A methionine, set in a helix among other nonpolar residues, marks the binding site on this target, an SCP2 domain-containing protein from an unclassified Marinomonas. The binder is a helical miniprotein of 94 residues. All structures and binding effects here are computed predictions, and none comes from experiment.

Target sequence: MSNSKQVFDSMVERFDAEEADDMEAVFQFELDDADDYHIAINEGACTLAEGEHDDATVTLSMDLETLKDIMSGELDGMAAFMQGKIKADGDIMLATKLNQIFPQ

Starting binder: SSSSREKKYLKRFENFAESIDINKKLLKLAFEEEDENLRIMVEEVSDTLDIVDEIVEEYGEESEDIRDIYEENEDELEDLKDLVREIEEELENQ

Computed backbone of the complex, before any changes:
């Protein structure tokens, strides 16, 4: 079972529907060293799927270590962006909200 | 150790260089609004600027890619350093 799958399953389990209740977005995660996933958010619900989404709002590129550090709370998403550990394409400001939408 | 580490630093440098303008805007906004996270943001950007200097010093003679990114962004990196320095001075006076 993919190590990234476990991280994404945990993210979805912790999804903050109230923080995201007005959000309509598709987060495409491109990992340097693991399988890619995307999370679609609509009306306070989210859906995880493996692979590439046709209509991503933002594409977030990082290595798996960075993703794990963010989701464990050891690294803030805004800090990761400021450090150059995340490349964001599209609606870049969504990258700074990762820890709010997917809290530890 | 050397090839994999260099590749990671190159990617991190590229990402940071593409984000200089956004980071400047975020720092300026945080400074103007007296955002409580300003100290942490300034520290993160300052530390990354130090890492960029180390990358250029260590790999700049051997890596055309690192030299090219640095030369393309040298003025913007210096502007960001100046902004960081200005904010750090203001925080010391508080």
């Amino acid at each position: 079972m993919s190590n990234s799958k476990q991280v994404f399953d945990s993210m979805v389990e912790r999804f903050d529907a109230e923080e995201a209740d007005d959000m309509e977005a598709v987060f495409q995660f491109e990992l340097d060293d693991a399988d890619d996933y995307h999370i679609a958010i609509n009306e306070g619900a989210c859906t995880l799927a493996e692979g590439e989404h046709d209509d991503a709002t933002v594409t977030l590129s990082m290595d798996l270590e960075t993703l794990k550090d963010i989701m464990s709370g050891e690294l803030d998403g805004m800090a990761a962006f400021m450090q150059g550990k995340i490349k964001a394409d599209g609606d870049i400001m969504l990258a700074t909200k990762l820890n709010q939408i997917f809290p530890q | 150790s050397s090839s994999s580490r260099e590749k990671k630093y190159l990617k991190r440098f590229e990402n940071f260089a593409e984000s200089i303008d956004i980071n400047k805007k975020l720092l300026k906004l945080a400074f103007e609004e007296e955002d409580e996270n300003l100290r942490i943001m300034v520290e993160e950007v300052s530390d990354t600027l130090d890492i960029v200097d180390e990358i250029v010093e260590e790999y700049g003679e051997e890596s055309e890619d690192i030299r090219d990114i640095y030369e393309e962004n040298e003025d913007e990196l210096e502007d960001l350093k100046d902004l960081v320095r200005e904010i750090e001075e203001e925080l010391e006076n508080q």

That methionine is the target's M82. At the start, binder residues F16, N23 and L26 in helix 1 and M41 and V45 in helix 2 rest against it. Each step alters the best design so far, and substitutions always refer to the binder.

The first step, N15->D, likely makes the binder tighter than the starting design. In helix 1, asparagine donates a hydrogen bond to the backbone of target G84. Aspartate gives this up but forms a salt bridge with target K87, a plausible source of the gain. The pose also shifts: binder F16 and E18 reach target Q83 and K87, respectively, while binder K8 and R12 lose contacts. D15 is carried forward.

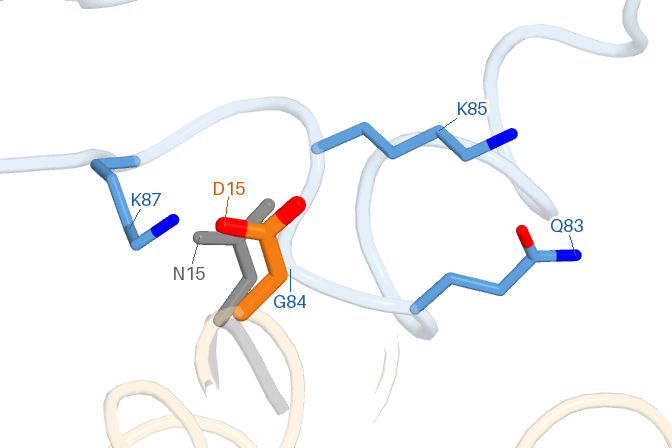
N15->D near target Q83, G84, K85 and K87, with the old binder laid onto the new pose, the old side chain gray, the new one orange and target residues blue. Each close-up shows one of several predicted models, with close polar atoms joined by dashes; only those that persist from model to model count as bonds in the text.

Benchmarked against the best design so far, F16->D + N23->V + A30->M + N37->I ranks far lower for predicted binding. The variant has no reliable pose and is dropped. In the parent, F16 lies against target Q83, N23 hydrogen-bonds to the backbone of target M82, A30 grazes target M93, and the loop residue N37 touches target M78. Valine cannot make the side-chain hydrogen bond of N23, but no single substitution can be blamed.

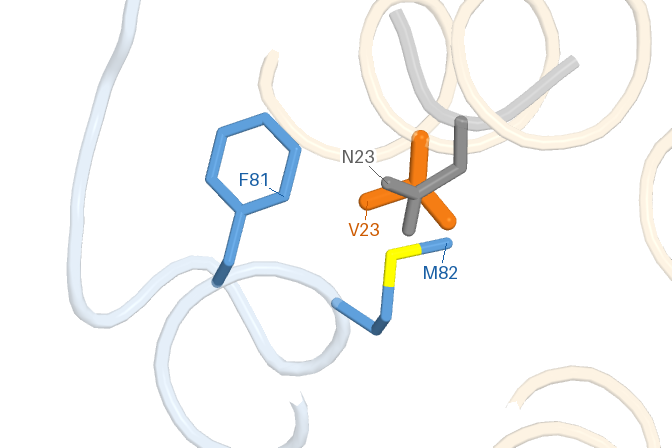
N23->V beside target F81 and M82, with the variant laid onto the earlier design's pose.

Predicted affinity after R12->T + D15->E + F16->Y + M41->D is greatly reduced, and again no dependable pose emerges. The first three positions face the target's Q83 to K87 stretch, while M41 sits against target M78, M82 and T96. Burying aspartate there would cost it its water shell, although this step does not isolate that effect. The set is discarded.

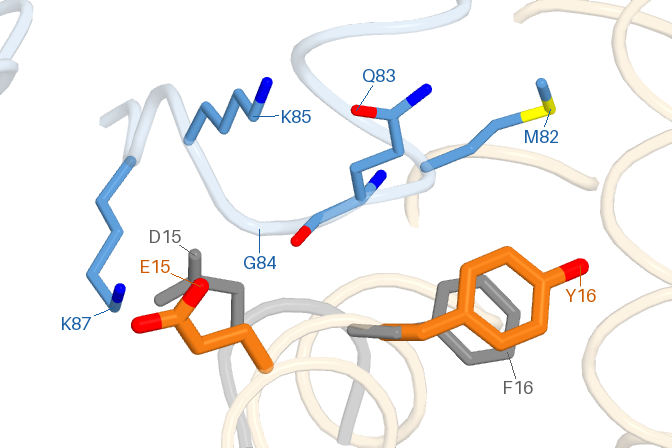
D15->E and F16->Y with target M82, Q83, G84, K85 and K87.

E44->Q likely loosens binding. In helix 2, the glutamate touches target A79 and M82 and lies near the like charge of target D76. Glutamine keeps the packing and removes that repulsion, yet binder I22 loses touch with target I92. The local contacts do not explain the decline, and E44 stays.

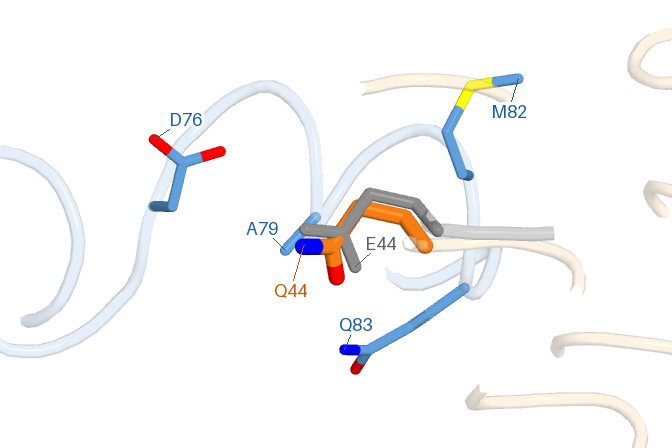
E44->Q among target D76, A79, M82 and Q83.

Set against the best design so far, E18->S ranks far lower for predicted binding. The helix 1 glutamate lies along target K87 and forms a salt bridge with it. Serine, short and uncharged, only brushes target G84 and K87, and binder I40 also loses contact with target M78. The charge pair appears important, so E18 is kept.

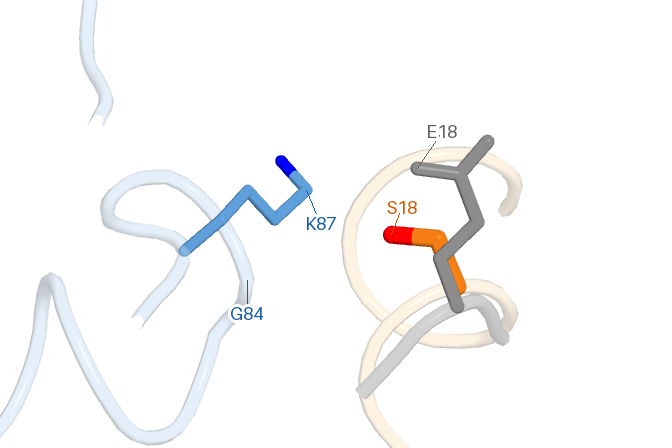
E18->S next to target G84 and K87.

Computed affinity after I22->T is improved. Both side chains lie against target I92 from helix 1. Threonine keeps the branched shape of isoleucine while being smaller and more polar, which may suit the edge of a nonpolar patch, but the contacts show no clear cause. T22 joins the design.

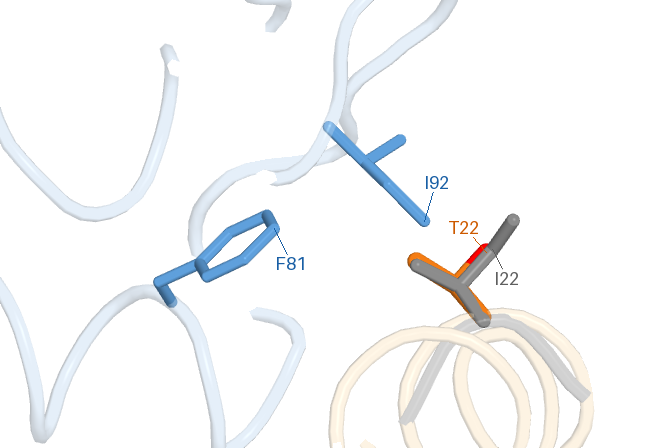
I22->T with target F81 and I92.

I40->R likely leaves the binder neither tighter nor looser. Arginine preserves this helix 2 position's contact with target M78 and adds a salt bridge to target D76. An exposed ion pair may only just repay the cost of shedding water and ordering a long side chain. I40 remains.

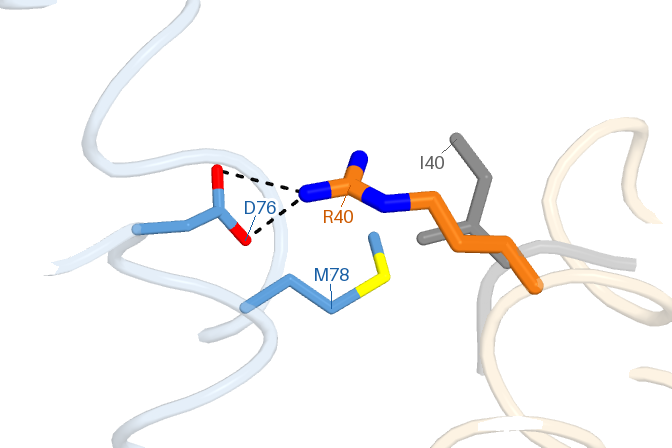
I40->R near target D76 and M78.

Compared with the best design so far, L26->V ranks higher for predicted binding. From helix 1, leucine reaches target F81, M82, I92, M93 and T96, and valine keeps all but M82. Binder K25 now meets target I92 and binder N37 hydrogen-bonds to target Q100, though binder D35 loses its packing with target M93. The smaller side chain may let its neighbours settle closer. V26 is adopted.

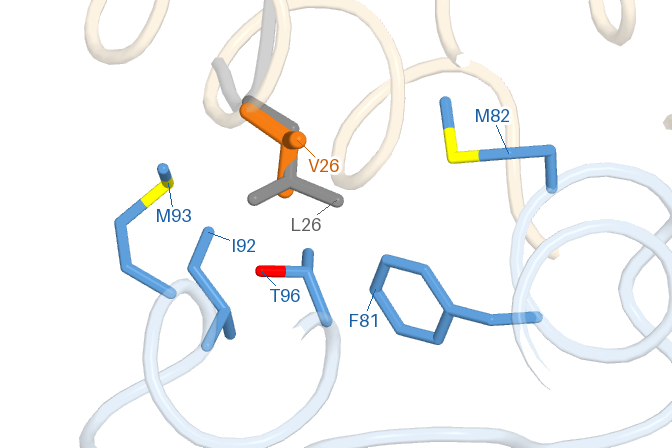
L26->V surrounded by target F81, M82, I92, M93 and T96.

Predicted affinity after E61->D is essentially unchanged. Neither acid makes lasting contact with the target from this part of helix 2, so the interface probably senses little difference. E61 is retained.

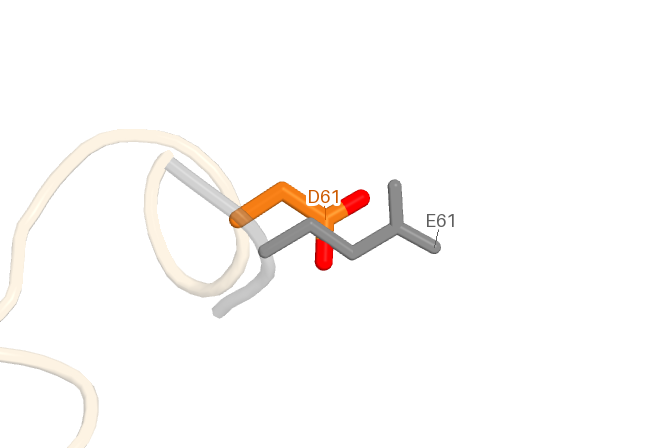
E61->D, with no target residue near enough to be drawn.

E44->P likely makes the binder much looser. Proline still touches target A79 and M82, but it lacks the backbone NH that a helix needs and may distort helix 2. The effects extend to helix 1, where binder T22 and K25 leave target I92 and binder V26 trades target T96 for M82. Proline is rejected.

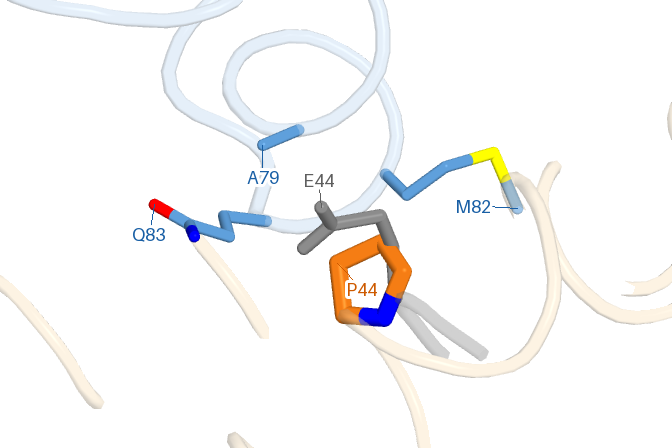
E44->P facing target A79, M82 and Q83.

Benchmarked against the best design so far, E44->L ranks about equally for predicted binding. Leucine removes the like charge near target D76 and adds target M78 to the contacts with A79 and M82, while binder V26 exchanges target T96 for M82. As with glutamine, neutralizing this position brings no net gain. E44 stays for now.

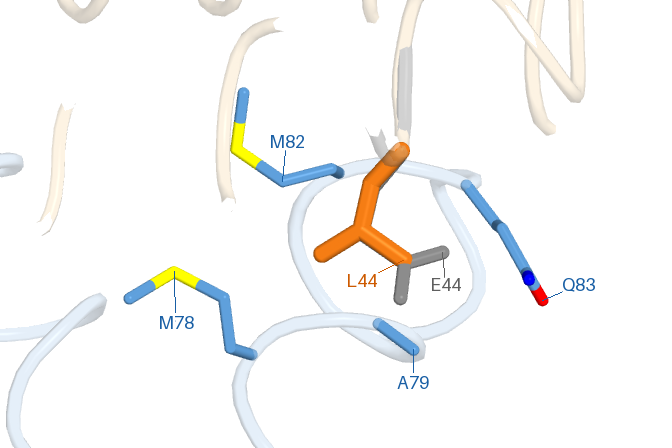
E44->L against target M78, A79, M82 and Q83.

Computed affinity after L29->S is about the same. Serine, like leucine, touches target M93 from helix 1, although binder T22 slips away from target I92. A large nonpolar side chain seems unnecessary here, but with nothing gained, L29 is kept.

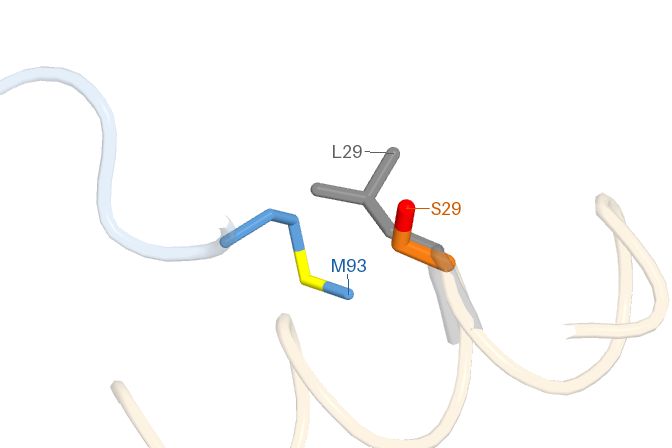
L29->S beside target M93.

N23->F likely weakens binding severely, and the model cannot place the variant with confidence. In helix 1, asparagine both touches target M82 and hydrogen-bonds to its backbone. Phenylalanine is bulkier and, like the earlier valine, has no side-chain donor. A nonpolar replacement may leave that backbone group without a partner, so N23 is preserved.

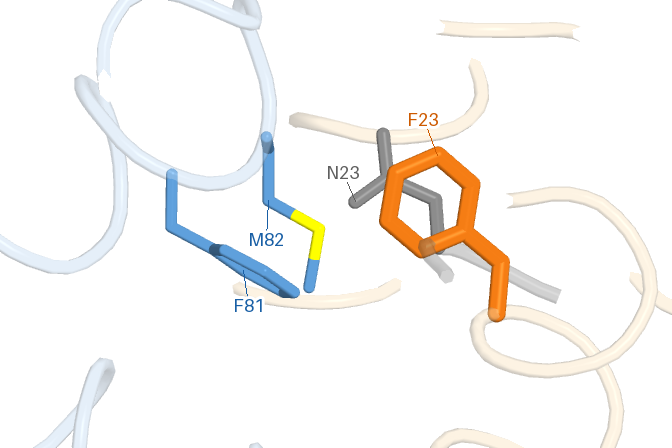
N23->F with target F81 and M82.

Relative to the best design so far, R12->E + D15->S + D35->R + I40->T ranks far lower for predicted binding. No trustworthy pose is found. R12, the loop residue D35 and I40 make only glancing contact with target Q83, M93 and M78, respectively, whereas D15 pairs with target K87. Losing that salt bridge is a reasonable suspect, but the set also reverses two charges. None of it is kept.

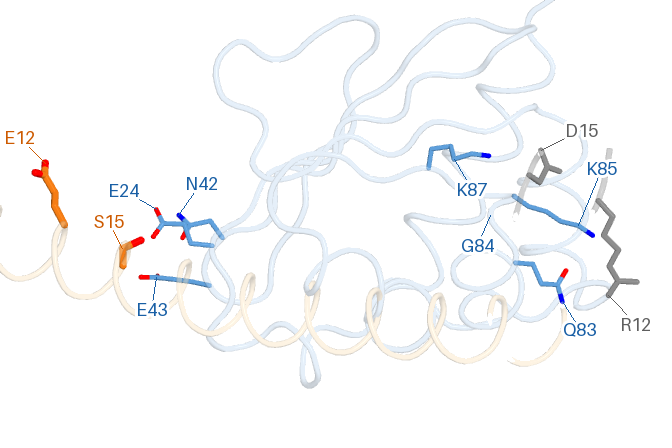
D15->S and R12->E laid onto the earlier design's pose, with target residues including Q83, G84, K85 and K87.

Predicted affinity after V26->W is sharply reduced, with no convincing pose. Valine fits among target F81, I92, M93 and T96, where an indole ring probably has too little room. Together with the gain from leucine to valine, this suggests a tight limit on size. V26 stays.

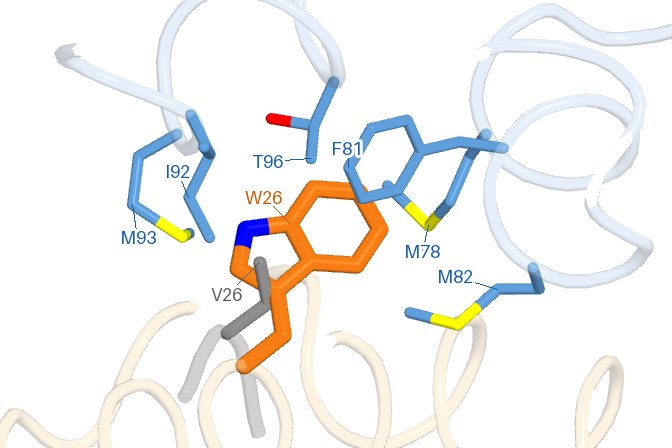
V26->W amid target M78, F81, M82, I92, M93 and T96.

N37->Q likely makes the binder neither tighter nor looser. From the loop, asparagine touches target M78 and hydrogen-bonds to target Q100. The longer glutamine touches both and bonds to the backbone of target T96 instead. The exchange appears even, and N37 is retained.

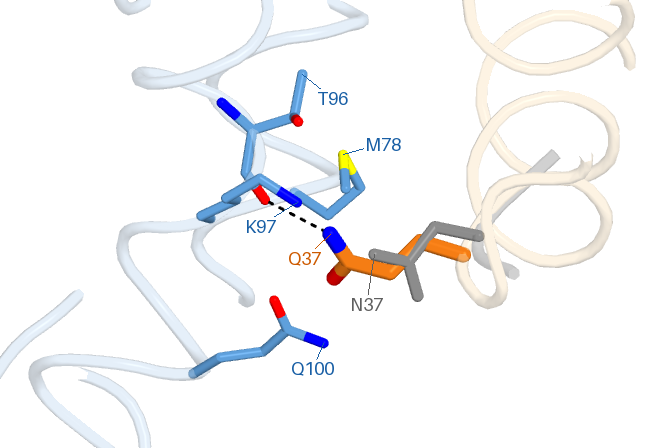
N37->Q near target M78, T96, K97 and Q100.

Against the best design so far, F16->E ranks far lower for predicted binding. Phenylalanine lies on target Q83, and their backbones share a hydrogen bond. Glutamate only skims target M82 and Q83, while binder T22 and K25 lose target I92 and binder V26 loses target T96. A nonpolar side chain here may help seat helix 1, so the glutamate is set aside.

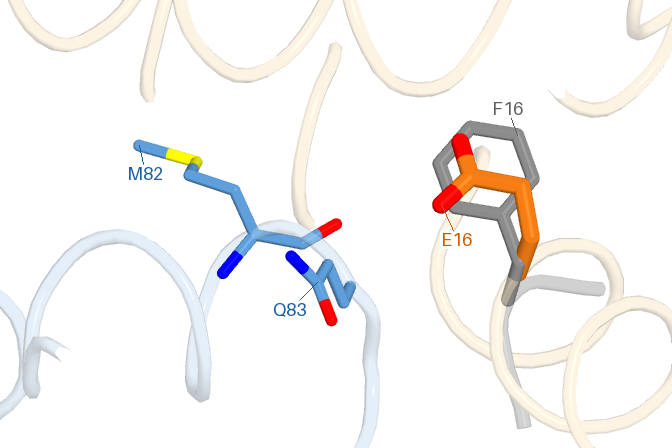
F16->E beside target M82 and Q83.

Computed affinity after S3->E + F16->M + M41->L + E44->L is improved. Position 3 has no stable target contact before or after. M16 still rests on target Q83 but lacks the backbone hydrogen bond. L41 keeps target M78, M82 and T96, and L44 again adds target M78 while removing the charge near D76. Binder S19 gains a hydrogen bond to the backbone of target M82, binder L29 reaches target I92, and binder V26 trades target T96 for M82. E44->L alone made little difference, so the gain presumably involves the other substitutions, but none can be singled out. All four are kept.

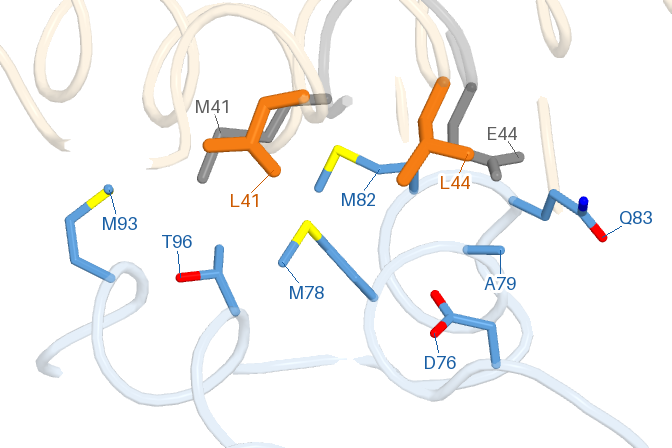
E44->L and M41->L with target D76, M78, A79, M82, Q83, M93 and T96.

The best design overall therefore carries S3->E + N15->D + F16->M + I22->T + L26->V + M41->L + E44->L. It ranks far above the start for predicted binding, and its interface is modelled with confidence.

Final binder: SSESREKKYLKRFEDMAESIDTNKKVLKLAFEEEDENLRILVELVSDTLDIVDEIVEEYGEESEDIRDIYEENEDELEDLKDLVREIEEELENQ

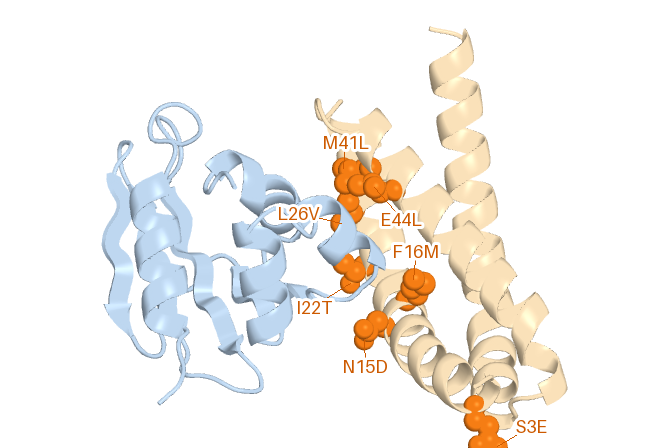
The final complex, with the target pale blue, the binder pale orange and side chains that differ from the start as orange spheres.

For this target, the predictions favor nonpolar cover over M78, F81, M82, I92 and M93, supplied by binder positions 26, 41, 44 and 45. Position 26 does best with a compact valine, and position 22, alongside it, with threonine. Binder position 16 suits phenylalanine or methionine against target Q83. Polar contacts complete the fit: acids at binder positions 15 and 18 pair with target K87, and asparagine at 23 bonds to the backbone of target M82. Binder positions 29, 37 and 40 tolerate the alternatives tried singly. The predictions argue against bulky aromatics at binder positions 23 and 26, an acid at 16, loss of the acid at 18, and proline or glutamine at 44.